Researcher: The target is a DNA-directed RNA polymerase from Candidatus Altarchaeota, possibly a single domain: MSDEDLNTNNITIDESGKSVTVRVNPKLYKVHVIMRAADELIDDNHIIINGDPEKSIIVKFISKKDEVTREELLKTAYEFNTLLVAISGKG

The starting binder is a nanobody: EVQLVESGGGLVQPGGSLTLSCAASGFTISTYNMAWYRQAPGKKRELVAWIFTSGTPDYMDSVKGRFTISRDNAKNSVYLQMNSLRAEDTAVYYCAAFPVYGGYDSWGQGTLVTVSS

Co-folded model of the target and the binder:
């Protein structure tokens, strides 16, 4: 979707290489949509949620694996974004 | 230690009301986003209501207008006021705490709400 304005440069892998952060625009996705998407990934990740519902919500996925690649972290972020679109795209 | 304890569940008739309470111990909820989830038999657990540290709430569409989440940081507690209850609201309701910085999410043991038709 060319109109997708979330996550084009909102994905950050931390310097330790063990977590990935996705910044989400709460004007595009309500919290319950964000949390439904995150819940699909909770088996493999610890989840930290921070943010201001007036500005942005930050979802951080900390892999439960001892050894995780940057490619795997990026896959997690892309899966999350795909789920956000799928859950909210019913409209 | 860290605990979330739900209470207030029970049997209620359709159209009735119920208030769920969640008391936190071992930590202060002021720096946590708080939530109510529910799980009906044979279904995945789903988010019902969310409340940010600021007090701003959000709800799943099917409960909007019927349920109200609130927090009382002084009492270290979170509440879910449930009105106009329906059979599809029957579930075990869980309180959850999500940290703003550091730590991991915490969950209660659940309280059963049964709406009998």
């Amino acid at each position: 979707m060319s109109d997708e304005d979330l996550n084009t440069n909102n994905i950050t892998i931390d310097e330790s290489g063990k977590s990935v952060t996705v910044r989400v625009n709460p004007k595009l996705y309500k919290v319950h949509v964000i949390m439904r998407a995150a819940d699909e990934l909770i088996d493999d990740n610890h989840i930290i949620i921070n943010g201001d519902p007036e500005k942005s919500i930050i979802v951080k996925f900390i892999s439960k694996k001892d050894e995780v690649t940057r490619e795997e972290l990026l896959k997690t972020a892309y899966e999350f974004n795909t789920l956000l679109v799928a859950i909210s795209g019913k409209g | 230690e860290v605990q979330l304890v739900e209470s207030g569940g029970g049997l209620v008739q359709p159209g009735g009301s119920l208030t769920l309470s969640c008391a936190a111990s071992g930590f202060t909820i002021s720096t946590y986003n708080m939530a109510w989830y529910r799980q009906a038999p044979g279904k995945k657990r789903e988010l019902v209501a969310w409340i940010f540290t600021s007090g701003t709430p959000d709800y799943m569409d099917s409960v909007k207008g019927r349920f109200t989440i609130s927090r009382d940081n002084a009492k270290n507690s979170v509440y879910l006021q449930m009105n106009s209850l329906r059979a599809e609201d029957t579930a075990v309701y869980y309180c959850a705490a999500f940290p703003v910085y550091g730590g991991y999410d915490s969950w209660g043991q659940g309280t059963l709400v049964t709406v009998s038709s």

Where do they meet?

Modeller: The target offers a helical patch, including Val31, His32, Met35, Asp39 and Ile42, beside a strand spanning Asn45 to Asn50. The nanobody's CDR2 and framework cover much of the helical patch, while CDR1 and CDR3 meet the strand. Numbering is sequential along each chain and follows no antibody scheme. All structures here are modelled, so every effect on binding is a prediction rather than a measurement.

Researcher: What does W50F/V100A do?

Modeller: Predicted binding is reduced. In the starting binder, Trp50 in CDR2 rests against target Val31, Met35 and Ile49, and Val100 in CDR3 against target Asn50. Both substitutions remove nonpolar surface, which may loosen the fit, but their effects can't be separated and the design has no reliable bound structure.

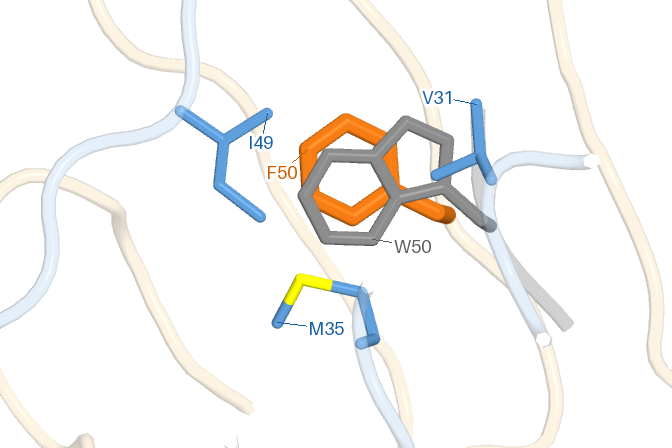
Binder substitution W50F beside target Val31, Met35 and Ile49, with the old side chain gray, the new one orange and target residues blue. Each close-up shows one of several predicted models, with close polar atoms joined by dashes; the description keeps to bonds found in a majority of the models.

Researcher: And P99L, in CDR3?

Modeller: It is strongly disfavored by the calculation. Binder Pro99 only grazes target Ile48 and Ile49. Proline restricts the backbone, so it may be holding the loop in shape, although leucine's contacts are too uncertain to confirm that.

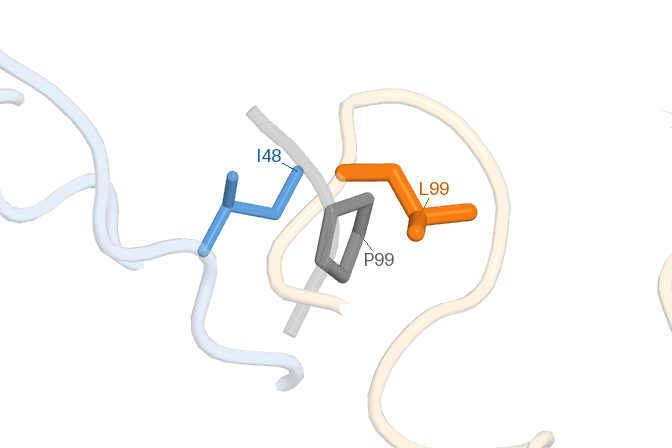
Binder substitution P99L with target Ile48.

Researcher: How does G103N fare?

Modeller: It is expected to reduce affinity. Binder Gly103, also in CDR3, makes marginal contact with target Ile48. Asparagine may crowd the loop or limit its bending, but its placement is unresolved.

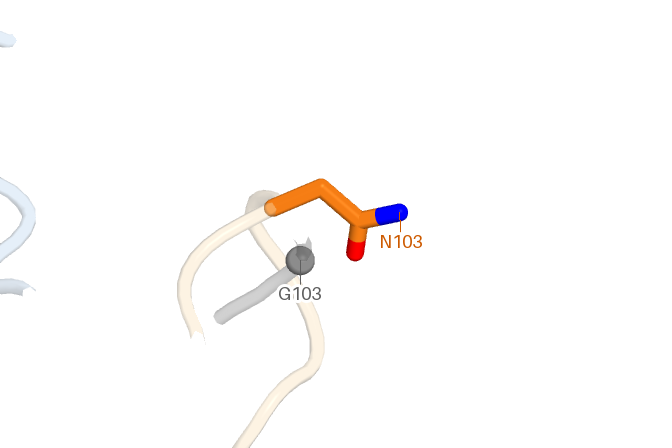
Binder substitution G103N, with no target residue near enough to draw.

Researcher: What about V100A/Y104P?

Modeller: Predicted binding is greatly reduced. The pair trims the binder's valine beside target Asn50 and removes the CDR3 ring lying against target His46. Proline could also distort the backbone. With no dependable structure, neither substitution can be singled out.

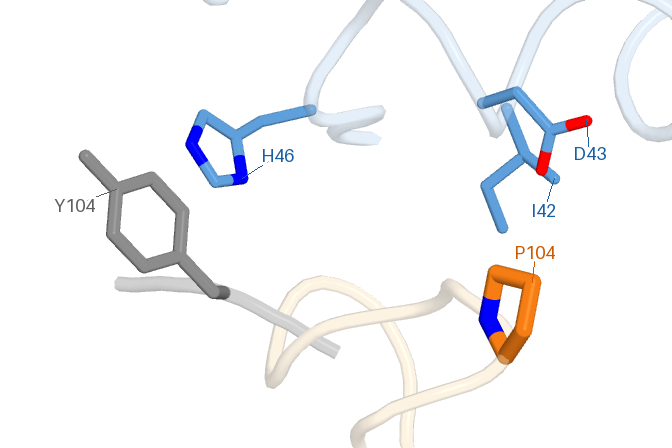
Binder substitution Y104P, overlaid on the earlier design's pose, with target Ile42, Asp43 and His46.

Researcher: What happens with V100Y alone?

Modeller: The calculation disfavors it. A large aromatic side chain replaces the compact valine next to target Asn50. It may be too bulky there, though the new contacts can't be assigned.

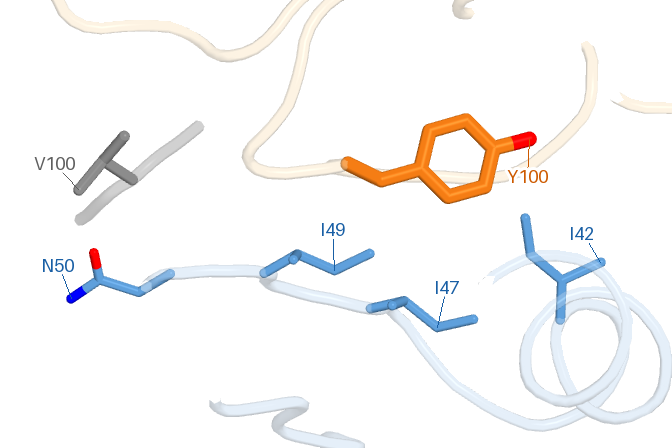
Binder substitution V100Y, overlaid on the earlier design's pose, with target Ile42, Ile47, Ile49 and Asn50.

Researcher: And G102Y?

Modeller: It is predicted to diminish binding sharply. Binder Gly102 in CDR3 just brushes target Ile48, and the tyrosine design can't be positioned reliably, so contacts don't explain the drop. The loop may need glycine's small size or flexibility.

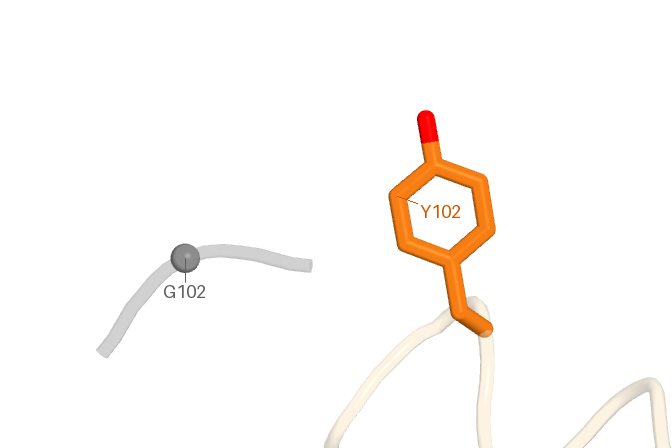
Binder substitution G102Y, overlaid on the earlier design's pose, with no target residue near enough to draw.

Researcher: How does V100L compare with the start?

Modeller: Predicted binding is much reduced, and the bound arrangement is uncertain. Leucine is nonpolar like valine, but longer and branched farther from the backbone. That suggests shape matters beside target Asn50, though it doesn't explain why leucine fares worse than tyrosine.

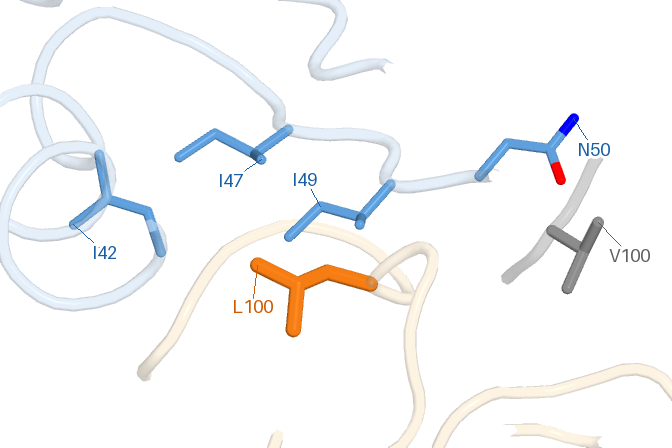
Binder substitution V100L, overlaid on the earlier design's pose, with target Ile42, Ile47, Ile49 and Asn50.

Researcher: What comes of V100A/Y104L?

Modeller: It is heavily disfavored by the calculation. Leucine may be a poor stand-in for the binder's flat tyrosine ring against target His46. However, the residue facing target Asn50 changes too, and no trustworthy structure separates the effects.

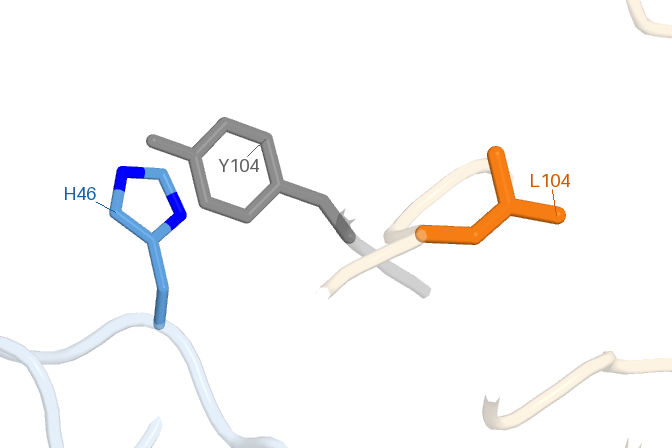
Binder substitution Y104L, overlaid on the earlier design's pose, with target His46.

Researcher: And V100S?

Modeller: That is expected to reduce affinity. Serine is small and polar, without the methyl groups valine can set against target Asn50. Lost packing is a plausible cause, but where serine sits is unclear.

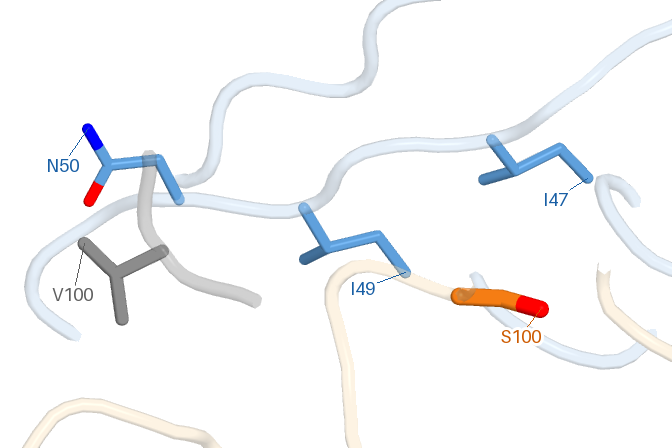
Binder substitution V100S, overlaid on the earlier design's pose, with target Ile47, Ile49 and Asn50.

Researcher: What does W50I/G102W give?

Modeller: Predicted binding is greatly reduced. The binder gives up its broad ring over target Val31, Met35 and Ile49, and adds bulk at the glycine near target Ile48. Either could be harmful, and the complex is too uncertain to say which.

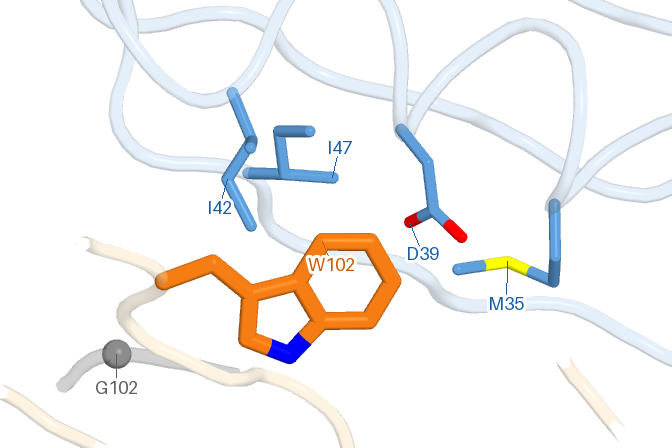
Binder substitution G102W, overlaid on the earlier design's pose, with target Met35, Asp39, Ile42 and Ile47.

Researcher: How about N33L/F52T?

Modeller: The pair is predicted to diminish binding severely. Binder Asn33 in CDR1 hydrogen-bonds to the backbone of target Ile49, which leucine's side chain cannot do. Binder Phe52 in CDR2 nestles against target Val31, Pro53 and Ile57, a surface threonine would probably cover less fully. The new contacts are unresolved, and the start remains the best design so far.

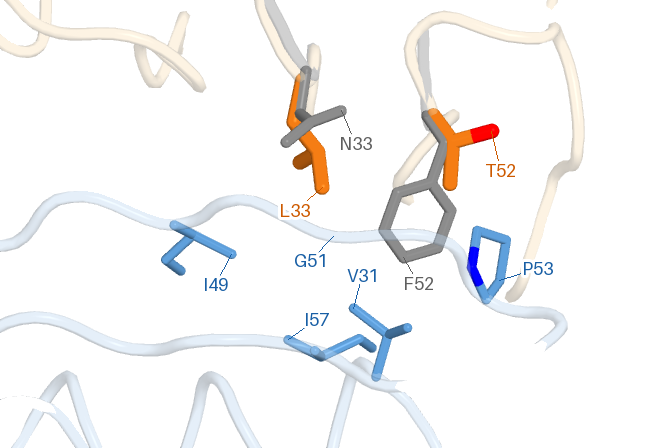
Binder substitutions N33L/F52T, overlaid on the earlier design's pose, with target Val31, Ile49, Gly51, Pro53 and Ile57.

Researcher: What about F98Y?

Modeller: Predicted binding is greatly improved. Binder Phe98 in CDR3 leans on target Met35. Tyrosine keeps that contact, reaches target Ile47 and Ile49, and hydrogen-bonds to target Asp39. Its hydroxyl probably anchors the ring between helix and strand. Although binder Asp58 loses its hydrogen bond to the backbone of target Val31, this becomes the best design so far, and F98Y is carried forward.

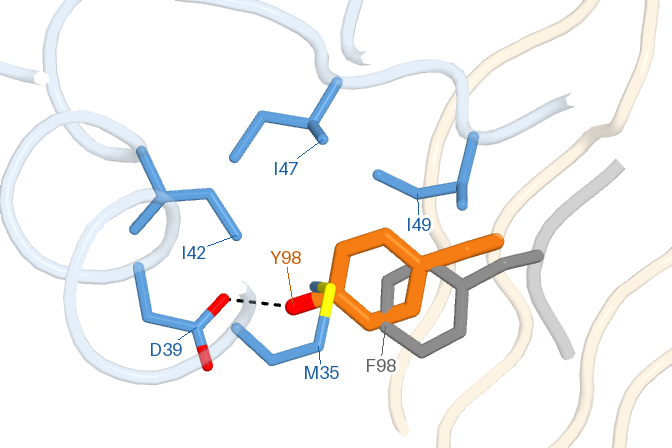
Binder substitution F98Y with target Met35, Asp39, Ile42, Ile47 and Ile49.

Researcher: On that background, what does D58S do?

Modeller: The calculation disfavors it. Binder Asp58 in CDR2 touches target Val31 and hydrogen-bonds to both the backbone and side chain of target His32. The shorter, uncharged serine keeps only the Val31 contact. Hydrogen bonds also disappear between binder Tyr59 and target His32, and from binder Tyr37 and Tyr98 to target Asp39, suggesting a wider shift in the interface.

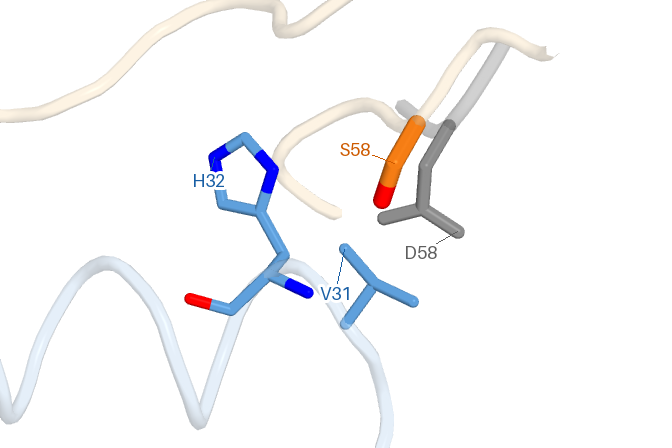
Binder substitution D58S with target Val31 and His32.

Researcher: And Y98V/D105W?

Modeller: It is expected to reduce affinity markedly. Binder Val98 merely skims target Ile49, losing tyrosine's packing and its bond to target Asp39. Further along CDR3, Asp105 contacts target Ile42 and hydrogen-bonds to the backbone of target Ile47, whereas Trp105 lies against target Met35 and Ile49. Binder Asn33 also loses its bond to the strand, and binder Tyr37 its hold on target Asp39. Both substitutions may contribute.

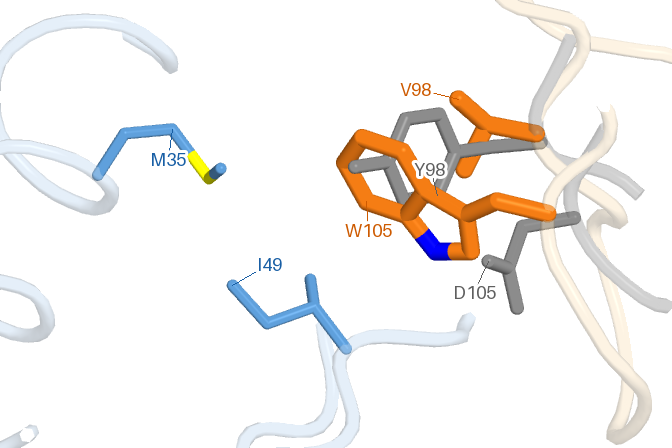
Binder substitutions Y98V/D105W, with the old binder overlaid on the new pose, beside target Met35 and Ile49.

Researcher: How does P99I fare?

Modeller: Predicted binding is sharply reduced. In the best design so far, binder Pro99 and target Ile49 share a hydrogen bond between their backbones. Isoleucine can't be placed with confidence, but this outcome and leucine's both fit the idea that proline sets the loop's shape.

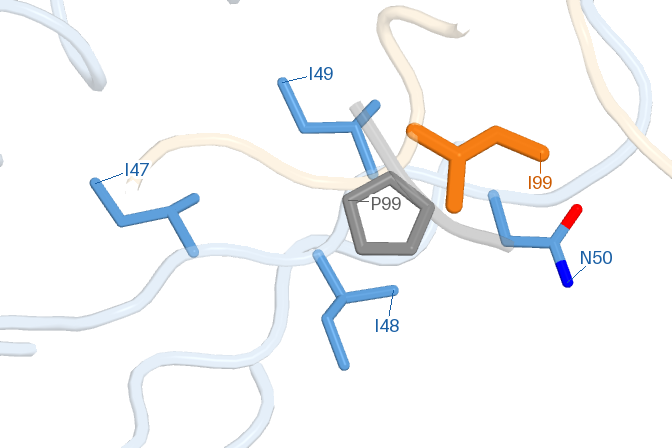
Binder substitution P99I with target Ile47, Ile48, Ile49 and Asn50.

Researcher: What happens with V100Y/D105A?

Modeller: The calculation strongly disfavors it and gives no reliable bound structure. Alanine lacks the side-chain group with which binder Asp105 bonds to the backbone of target Ile47. Tyrosine beside target Asn50 is already disfavored in the starting design, so the loss can't be assigned to alanine alone.

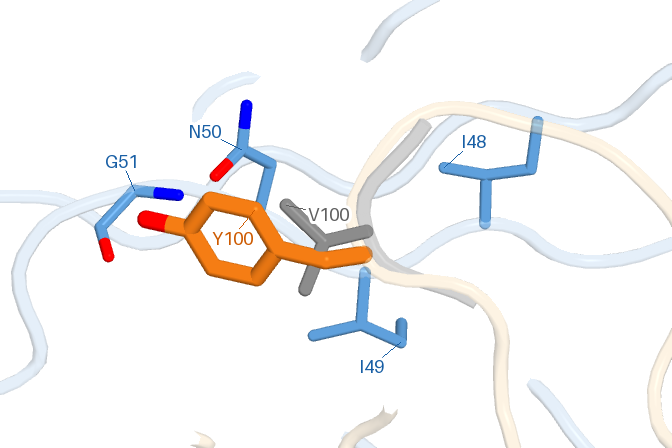
Binder substitution V100Y, overlaid on the earlier design's pose, with target Ile48, Ile49, Asn50 and Gly51.

Researcher: And D58V?

Modeller: It is predicted to diminish binding greatly. Valine sits against target Val31 and His32 but cannot make aspartate's hydrogen bonds. The binder also loses Tyr37's bond to target Asp39, Lys44's salt bridge with target Glu40, and Trp50's contact with target Val31. As with serine, packing alone seems insufficient here.

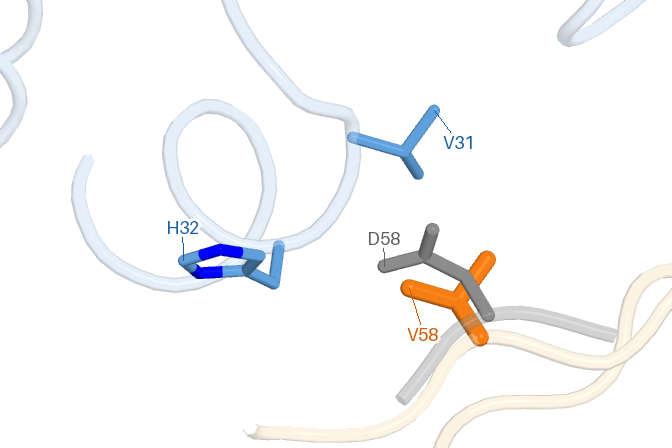
Binder substitution D58V with target Val31 and His32.

Researcher: What does V100T/D105N do?

Modeller: It is expected to enhance affinity. Binder Thr100, similar to valine in shape, stays against target Asn50 and adds a hydrogen bond to it through its own backbone. Binder Asn105 keeps the contact with target Ile42 and the bond to target Ile47's backbone, and now also packs against Ile47. A neutral amide may suit those nonpolar neighbours better than a charge, though neither substitution is isolated. Binder Trp107 loses contact with target Ile42, yet both substitutions join F98Y in the best design so far.

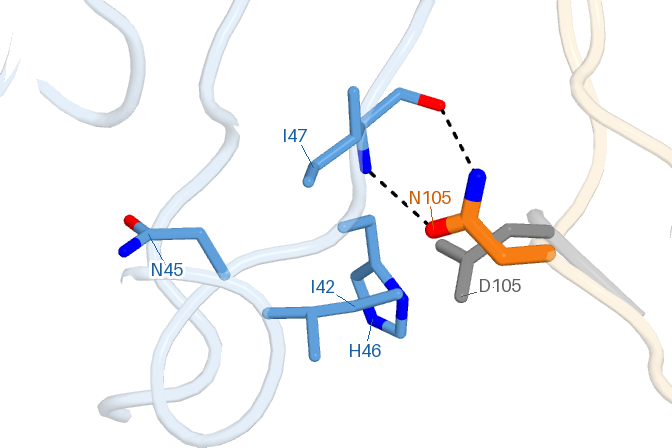
Binder substitution D105N with target Ile42, Asn45, His46 and Ile47.

Researcher: From there, what about Y98W?

Modeller: Predicted binding is reduced. Tryptophan retains contact with target Ile42, Ile47 and Ile49 and presses against target Ala38 and Asp39, but loses the Met35 contact and the hydrogen bond to Asp39. A new salt bridge from binder Arg45 to target Asp39 apparently doesn't compensate. Tyrosine's size and hydroxyl seem the closer match.

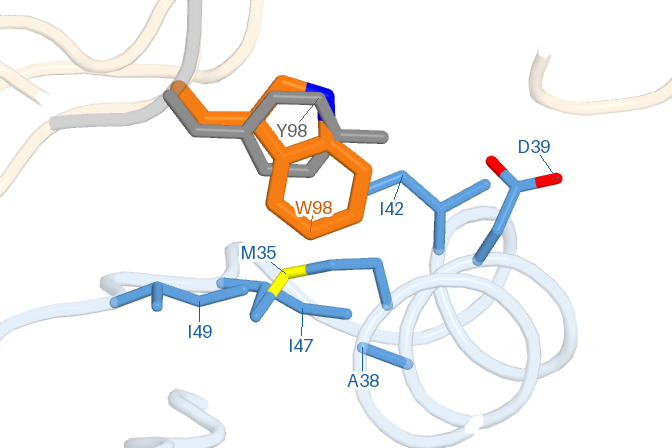
Binder substitution Y98W with target Met35, Ala38, Asp39, Ile42, Ile47 and Ile49.

Researcher: Which design ranks highest overall?

Modeller: The one carrying F98Y/V100T/D105N. Its predicted binding is greatly improved over the start, and its interface is modelled with confidence.

Its sequence is: EVQLVESGGGLVQPGGSLTLSCAASGFTISTYNMAWYRQAPGKKRELVAWIFTSGTPDYMDSVKGRFTISRDNAKNSVYLQMNSLRAEDTAVYYCAAYPTYGGYNSWGQGTLVTVSS

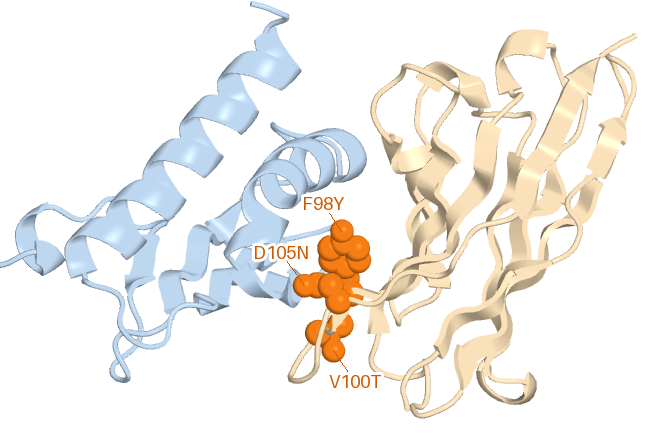
The whole final complex, with the target pale blue, the binder pale orange and the side chains from F98Y/V100T/D105N as orange spheres.

Researcher: What does this target want from a binder?

Modeller: The predictions favor nonpolar packing secured by well-placed hydrogen bonds. The clearest case is binder Tyr98, whose ring lies among target Met35, Ile42, Ile47 and Ile49 while its hydroxyl reaches target Asp39. Along the target's strand, they favor binder Pro99, a compact residue branched close to the backbone at 100, and a hydrogen-bonding side chain at 105, with Thr100 and Asn105 supported as a pair. At the helical patch, binder Asp58 supplies polar bonds to target His32, while framework Tyr37 meets target Asp39 and framework Leu47 covers target His32 and Met35.

The calculations also favor keeping the binder's aromatic Trp50, Phe52 and Tyr104, and its Asn33 for bonding to the strand, although that evidence comes only from paired substitutions. They disfavor replacing binder Pro99 or Asp58, enlarging Gly102 or Gly103, putting leucine, tyrosine or serine at 100, and trading Tyr98 for the larger tryptophan.